Scientist: The target is a DUF1579 domain-containing protein from Bryopsida.

Target sequence: MGCNCSKTPPPEEFRKAVGTWRGTNSEGATVTFVLFSEGSFYYARESGSTKVSYQGPINKWSGGNFDSKPCCFCSWHFELDKPVDGPDGLTMEVNGVRLNYAGIPSVIA

Starting minibinder: GASIYFTIALESEEDARELAEEAFGKKPKPVKPAAAPRKENGFYYAIPNPKSGMPAYIEVIPKKAKSKEAVKKSPEFKEFAKWVKEQNQ

A model of the two together, with the target as the first chain:
């Protein structure tokens, strides 16, 4: 097990998952997830005056699930459902949180 | 590359440095990151971690905010702290 900087693009059945996704989890925190077509991601969780965010390469896909291991002792794991149309537009579940499509891949820098 | 940020609205830079020192046992160092995740006028501190190749940052937005004690209990801080501590194994 080692560090892996390689990027694996999403599988074809998840091409509609490329983009910016935003929603609110069951605790009221704002969740933002961004998937880039070249196989990288951004994730943020924000509650009031605190926010944690991180980004990295997607090393491996298994269906809609992916792993990122940018260092030997750390990894991030995400589970995506395929995007579906809903009454308020396109949605996708990310790690159990229902998010709404919010546009092309973009993080505010 | 990969990175992780904890962003906090505090009125005082000194409170943010104290929070990091209390939580991690290390005095954070002011930095100007090359690719900051925000374009606001914030202050950035790097968590010293010579064993990891992954940067961890604290971004402080000078706004009225929660107390240091409330910040320590936030889910966002707990997730950040867990990650930072895992890098220091």
């Amino acid at each position: 097990m080692g560090c892996n900087c390689s990027k694996t693009p999403p599988p074809e059945e998840f091409r509609k998952a490329v983009g910016t996704w935003r929603g609110t989890n069951s605790e009221g925190a704002t969740v933002t997830f961004v998937l880039f077509s070249e196989g990288s991601f951004y994730y943020a969780r924000e509650s009031g005056s605190t926010k944690v965010s991180y980004q990295g390469p997607i090393n491996k896909w298994s269906g809609g699930n992916f792993d990122s291991k940018p260092c030997c002792f750390c990894s991030w794991h995400f589970e995506l459902d395929k995007p579906v149309d809903g009454p308020d537009g396109l949605t996708m579940e990310v790690n159990g949180v229902r998010l709404n499509y919010a546009g092309i891949p973009s993080v505010i820098a | 590359g990969a990175s992780i940020y904890f962003t906090i609205a505090l009125e005082s830079e000194e409170d943010a440095r104290e929070l990091a020192e209390e939580a991690f046992g290390k005095k954070p160092k002011p930095v100007k990151p090359a690719a900051a995740p925000r374009k606001e006028n914030g202050f950035y501190y790097a968590i010293p971690n010579p064993k990891s190749g992954m940067p961890a940052y604290i971004e402080v937005i000078p706004k009225k905010a929660k107390s240091k004690e409330a910040v320590k209990k936030s889910p966002e801080f707990k997730e950040f702290a867990k990650w930072v501590k895992e890098q220091n194994q």

Colleague: All structures and binding outcomes here are computed predictions, and none has been measured.

Scientist: Binder I8, in the first strand, only grazes target S49 and T50. How does I8A rank against the starting design?

Colleague: The variant is predicted to bind far more strongly and becomes the parent. Alanine still only grazes those residues, but binder S52 now meets target C71, binder F80 meets target V52, and binder Q87 hydrogen-bonds to the backbone of target C74. Removing bulk may let the binder settle more closely.

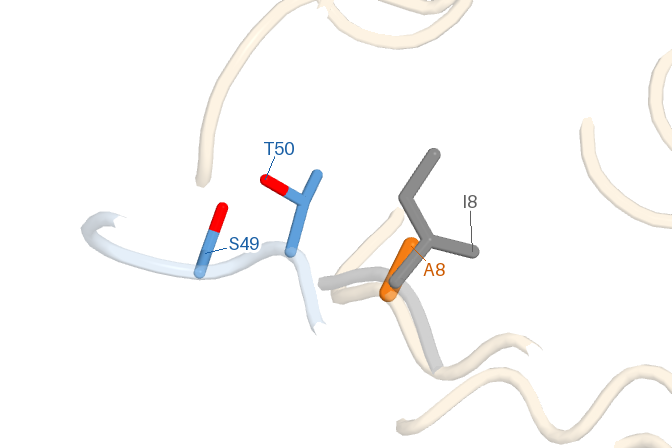
I8A beside target S49 and T50, with the old side chain gray, the new one orange and target residues blue. Each close-up shows one of several predicted models, with close polar atoms joined by dashes; the text goes by what most predictions agree on, which may be fewer bonds.

Scientist: Binder I4 rests on target V52 and Y54. Binder E76, in the third helix, forms a salt bridge with target R45 and hydrogen bonds to S47 and T50. Does I4V with E76F improve recognition?

Colleague: No, predicted recognition worsens sharply. Valine trades target V52 for W76. Phenylalanine fills the glutamate's site but cannot make its polar bonds, a plausible cost, though either mutation could contribute.

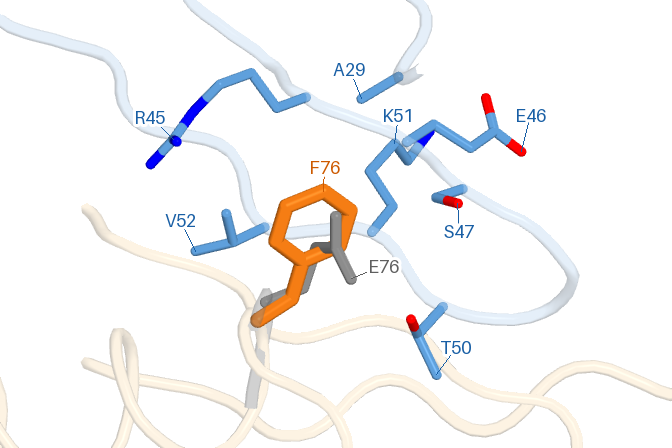
E76F among target R45, S47, T50 and V52.

Scientist: Take I4M with W83M, where the binder's helical tryptophan lies against target C74 and W76. Stronger, weaker or unchanged?

Colleague: Stronger, by prediction, and this becomes the parent. Binder M4 touches target Y54, and binder M83 touches Y54 and W76, although binder Q87 loses its hydrogen bond. Flexible methionines may fit this aromatic patch better, but neither can take the credit alone.

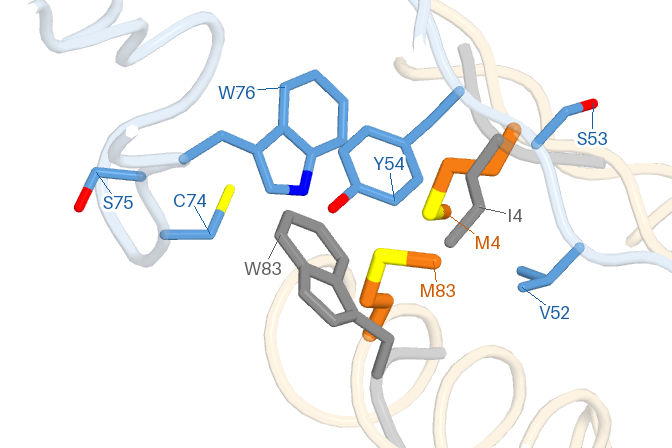
I4M and W83M near target V52, Y54, C74 and W76.

Scientist: Binder Y5 pairs backbones with target S53, while the binder's loop residue E40 has no lasting contact. Does Y5H with E40K favour binding?

Colleague: It does in the model, so both carry forward. Histidine keeps the pairing and lysine stays clear of the target. Binder F6 gains target V52, while hydrogen bonds from binder G1 and S3 to target Q55 go. These contacts don't clearly explain the gain.

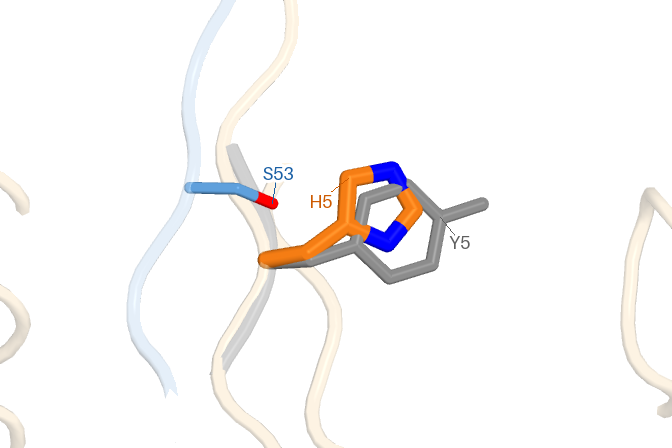
Y5H beside target S53.

Scientist: Binder P55 sits in a loop without steady target contact. What is P55K likely to do to binding?

Colleague: Likely diminish it. Lysine makes no steady contact either. Proline restricts the backbone, so it may help position the neighbouring binder M54 against the target.

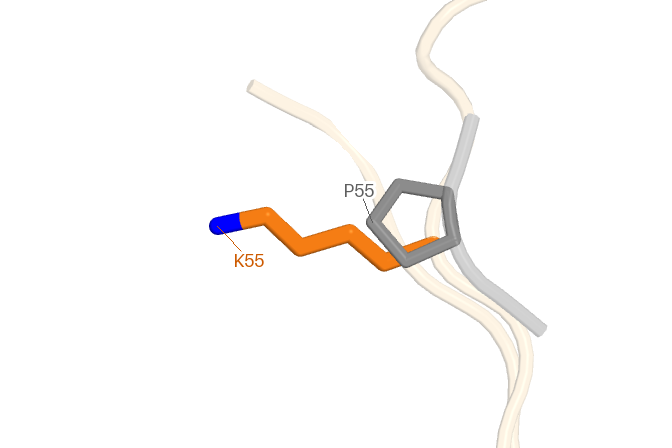
P55K, with no target residue near enough to draw.

Scientist: Binder H5 pairs with target S53, and binder S52 touches target C71 from a loop. If I order H5L with S52A, should I expect better or worse binding?

Colleague: Much worse, as modelled. Leucine keeps the backbone pairing, but alanine only brushes target C71 and F73, and binder M54 loses target P70. The loop's grip may loosen, though the leucine could also matter.

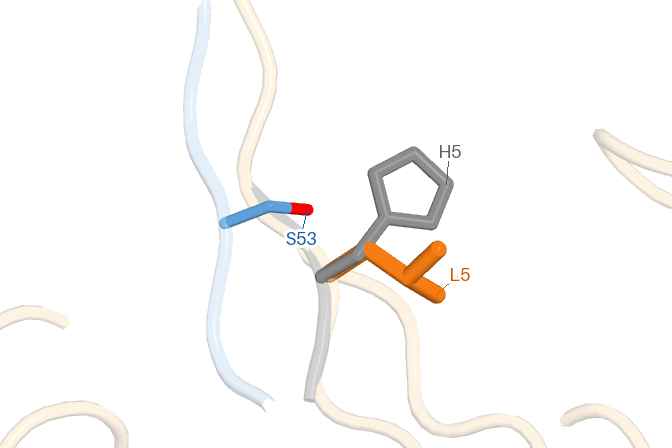
H5L beside target S53.

Scientist: Binder S3 pairs backbones with target Q55. Binder E79 forms a salt bridge with target R45 and a hydrogen bond to Y54. How does S3Y with E79P rank?

Colleague: The parent is predicted to bind far more strongly. Tyrosine adds contact with target Q55, but proline gives up both of the glutamate's bonds and may distort the helix.

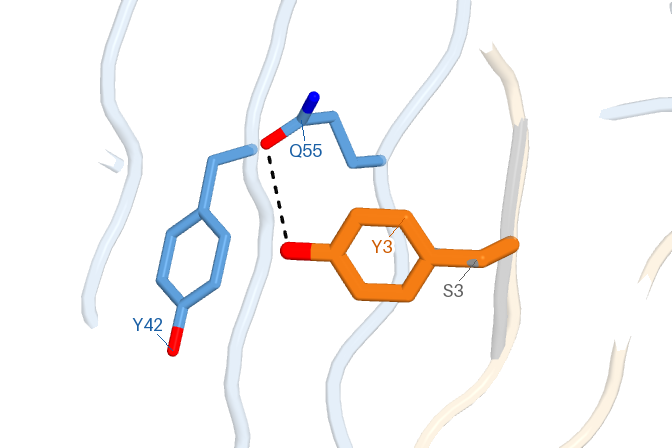
S3Y near target Y42 and Q55.

Scientist: In the parent, binder M4 lies on target Y54 and W76, and binder T7 pairs backbones with target K51. Does M4V with T7Q improve recognition?

Colleague: No, computed recognition worsens. Glutamine preserves the pairing, while valine touches only target Y54. Its shorter reach may matter, but the two effects can't be separated.

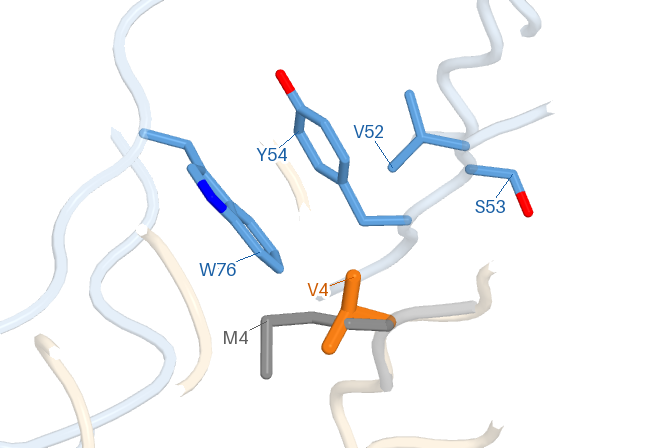
M4V near target V52, Y54 and W76.

Scientist: How would you classify T7I with E86L? Besides that threonine's pairing, binder E86 just skims target F73.

Colleague: A much weaker binder, by prediction. Isoleucine keeps the pairing and leans on target K51, and leucine still only skims F73. Binder M4, S52 and S74 all lose contacts, so the added hydrophobic surface may come with a poorer overall fit.

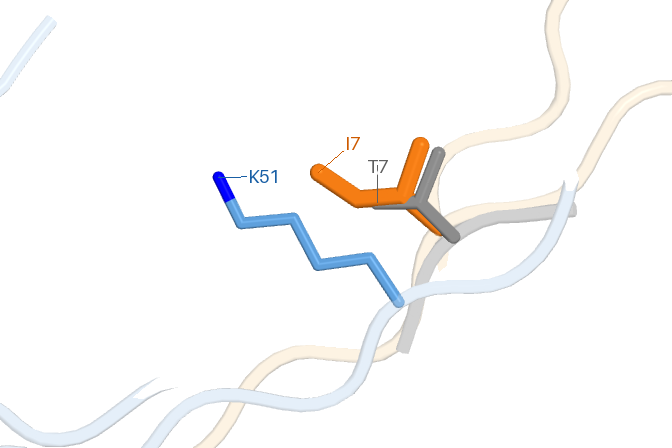
T7I beside target K51.

Scientist: Binder F6 covers target T50, K51 and V52, as does E76 alongside its polar bonds. Does F6R with E76D favour or disfavour binding?

Colleague: It strongly disfavours predicted binding, and no reliable complex emerges. Aspartate keeps the charge but may be too short, while arginine puts a positive charge near target K51. Both explanations are tentative.

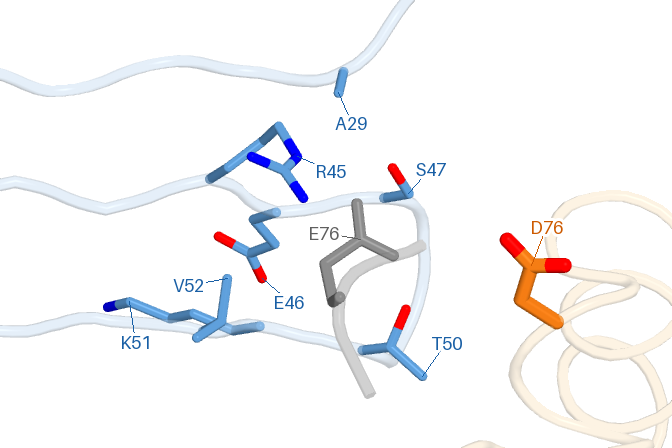
E76D laid onto the parent's pose, near target R45, S47 and T50.

Scientist: Binder S74, in the loop before the third helix, rests against target T50. What might S74N do?

Colleague: Likely diminish binding greatly. Asparagine forms a hydrogen bond to target T50, but binder E76 loses its own, and binder R38 comes near the like-charged target K51. The larger side chain may disturb a better arrangement, so a new hydrogen bond need not be a gain.

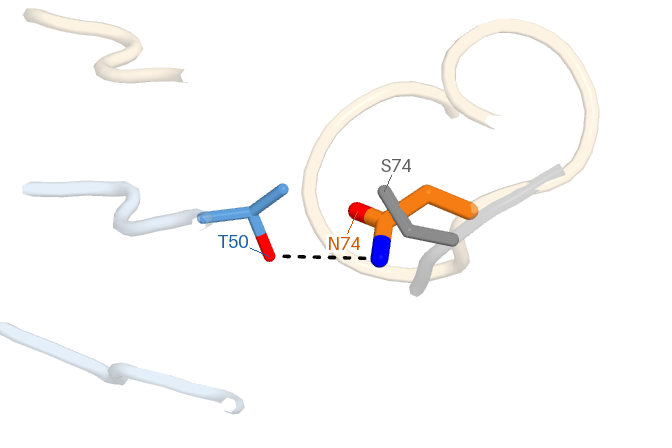
S74N beside target T50.

Scientist: Would F6Y with E79F be worth ordering? It changes the binder's ring over target T50 to V52 and its glutamate bonded to target R45 and Y54.

Colleague: Expected binding drops steeply, and the binder's placement is uncertain. Phenylalanine cannot form the salt bridge, and tyrosine's hydroxyl may fit poorly, but there are no dependable contacts to check.

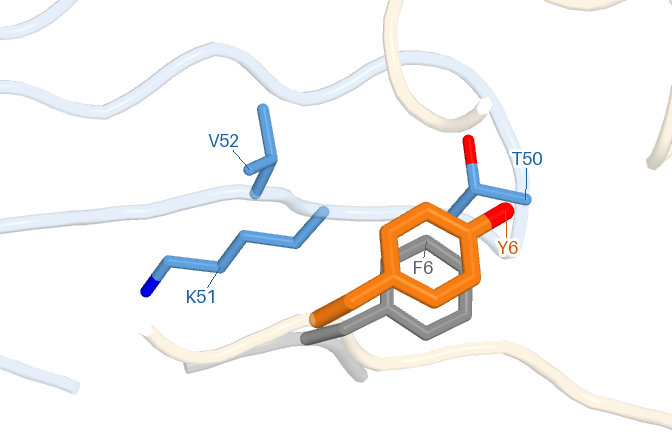
F6Y near target T50, K51 and V52.

Scientist: Binder F80 sits on target V52, next to the binder's E79. Rank E79S with F80Q against the parent.

Colleague: The parent is predicted to be far stronger, and the variant finds no convincing position. Serine lacks glutamate's charge and reach, and glutamine is a polar replacement for a hydrophobic ring. Either could hurt.

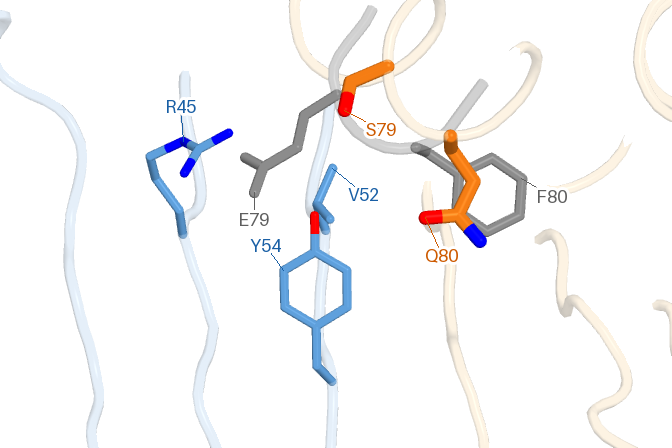
E79S and F80Q near target R45, V52 and Y54.

Scientist: Does S3D with E76R improve recognition? The binder's serine pairs with target Q55, and its glutamate with target R45.

Colleague: No, predicted recognition is far worse, with no trustworthy binding mode. Arginine facing target R45 would turn attraction into repulsion, though the aspartate may contribute too.

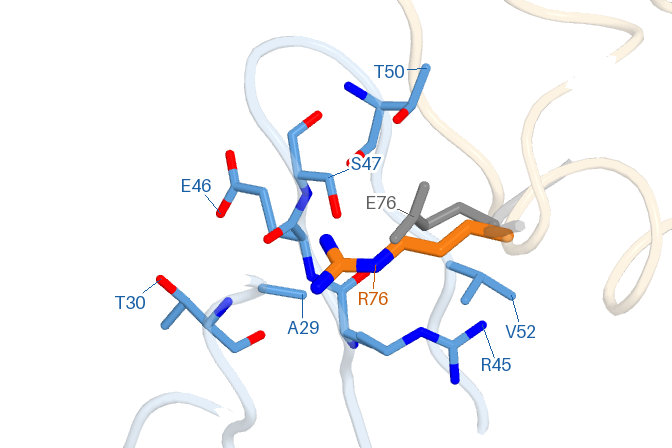
E76R laid onto the parent's pose, near target R45, S47 and T50.

Scientist: Binder M54 spans target P70, C71, C74 and W76. Where does M54H with E76Q, at that same glutamate, fall: stronger, weaker or unchanged?

Colleague: Much weaker, as computed. Histidine loses target W76. Glutamine keeps the hydrogen bond to target T50 but loses those to S47 and the R45 salt bridge, which suggests that matching glutamate's shape may not be enough.

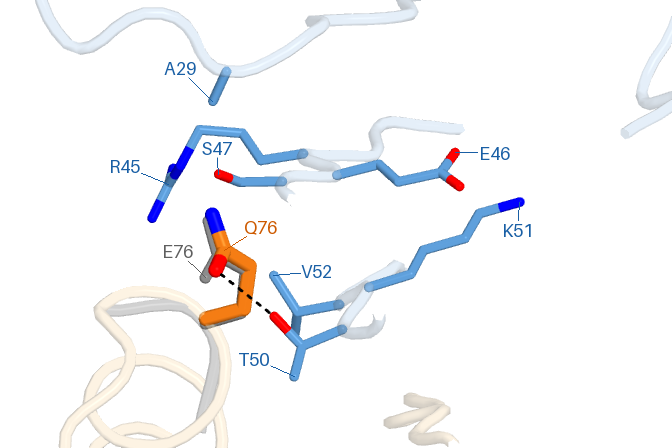
E76Q near target R45, S47 and T50.

Scientist: Does F6H with E79M favour binding? Again, these binder positions meet target T50 to V52, and R45 and Y54.

Colleague: It strongly disfavours it in the prediction, and the docking is unreliable. Histidine is smaller and more polar than phenylalanine, and methionine has no charge to offer target R45, so both contacts may suffer.

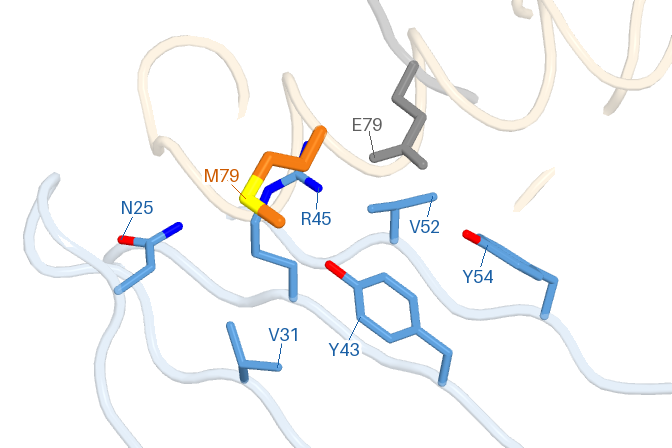
E79M laid onto the parent's pose, near target R45, V52 and Y54.

Scientist: What is E76M with E79P likely to do? Both binder glutamates form salt bridges with target R45.

Colleague: Likely diminish binding greatly. Methionine lies against target R45 and its neighbours without polar bonds, and proline has no stable contact. Losing both salt bridges, perhaps with helix strain, could account for it.

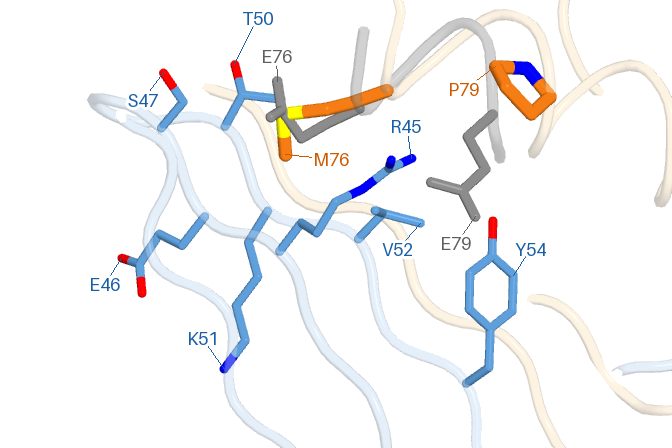
E76M and E79P near target R45, T50, V52 and Y54.

Scientist: Which design comes out best?

Colleague: The one carrying I8A, I4M, W83M, Y5H and E40K. It has a confidently modelled interface and is predicted to bind far better than the start.

Its sequence: GASMHFTAALESEEDARELAEEAFGKKPKPVKPAAAPRKKNGFYYAIPNPKSGMPAYIEVIPKKAKSKEAVKKSPEFKEFAKMVKEQNQ

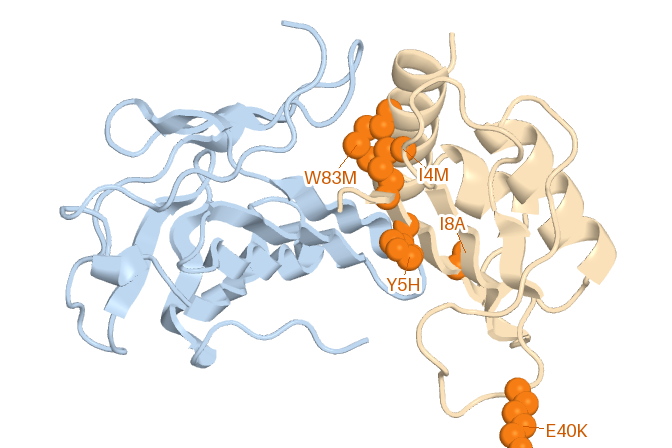
The final complex, with the target pale blue, the binder pale orange and changed side chains as orange spheres.

Scientist: So what does this target want from a binder?

Colleague: The predictions favour a binder strand whose positions 3, 5 and 7 pair backbones with target Q55, S53 and K51, followed by a small alanine at 8. They favour hydrophobic cover from binder F6 and F80 around target V52, methionines at 4 and 83 on target Y54 and W76, and binder M54 against the target's cysteine-containing loop.

They also favour glutamates at binder 76 and 79, sharing target R45 and hydrogen-bonding to S47, T50 and Y54. Every variant replacing either glutamate or F6 is predicted to bind far worse, although each carries a second mutation. Avoid removing those charges or making the ring more polar. The single mutations also argue against enlarging binder S74 to asparagine or replacing binder P55 with lysine.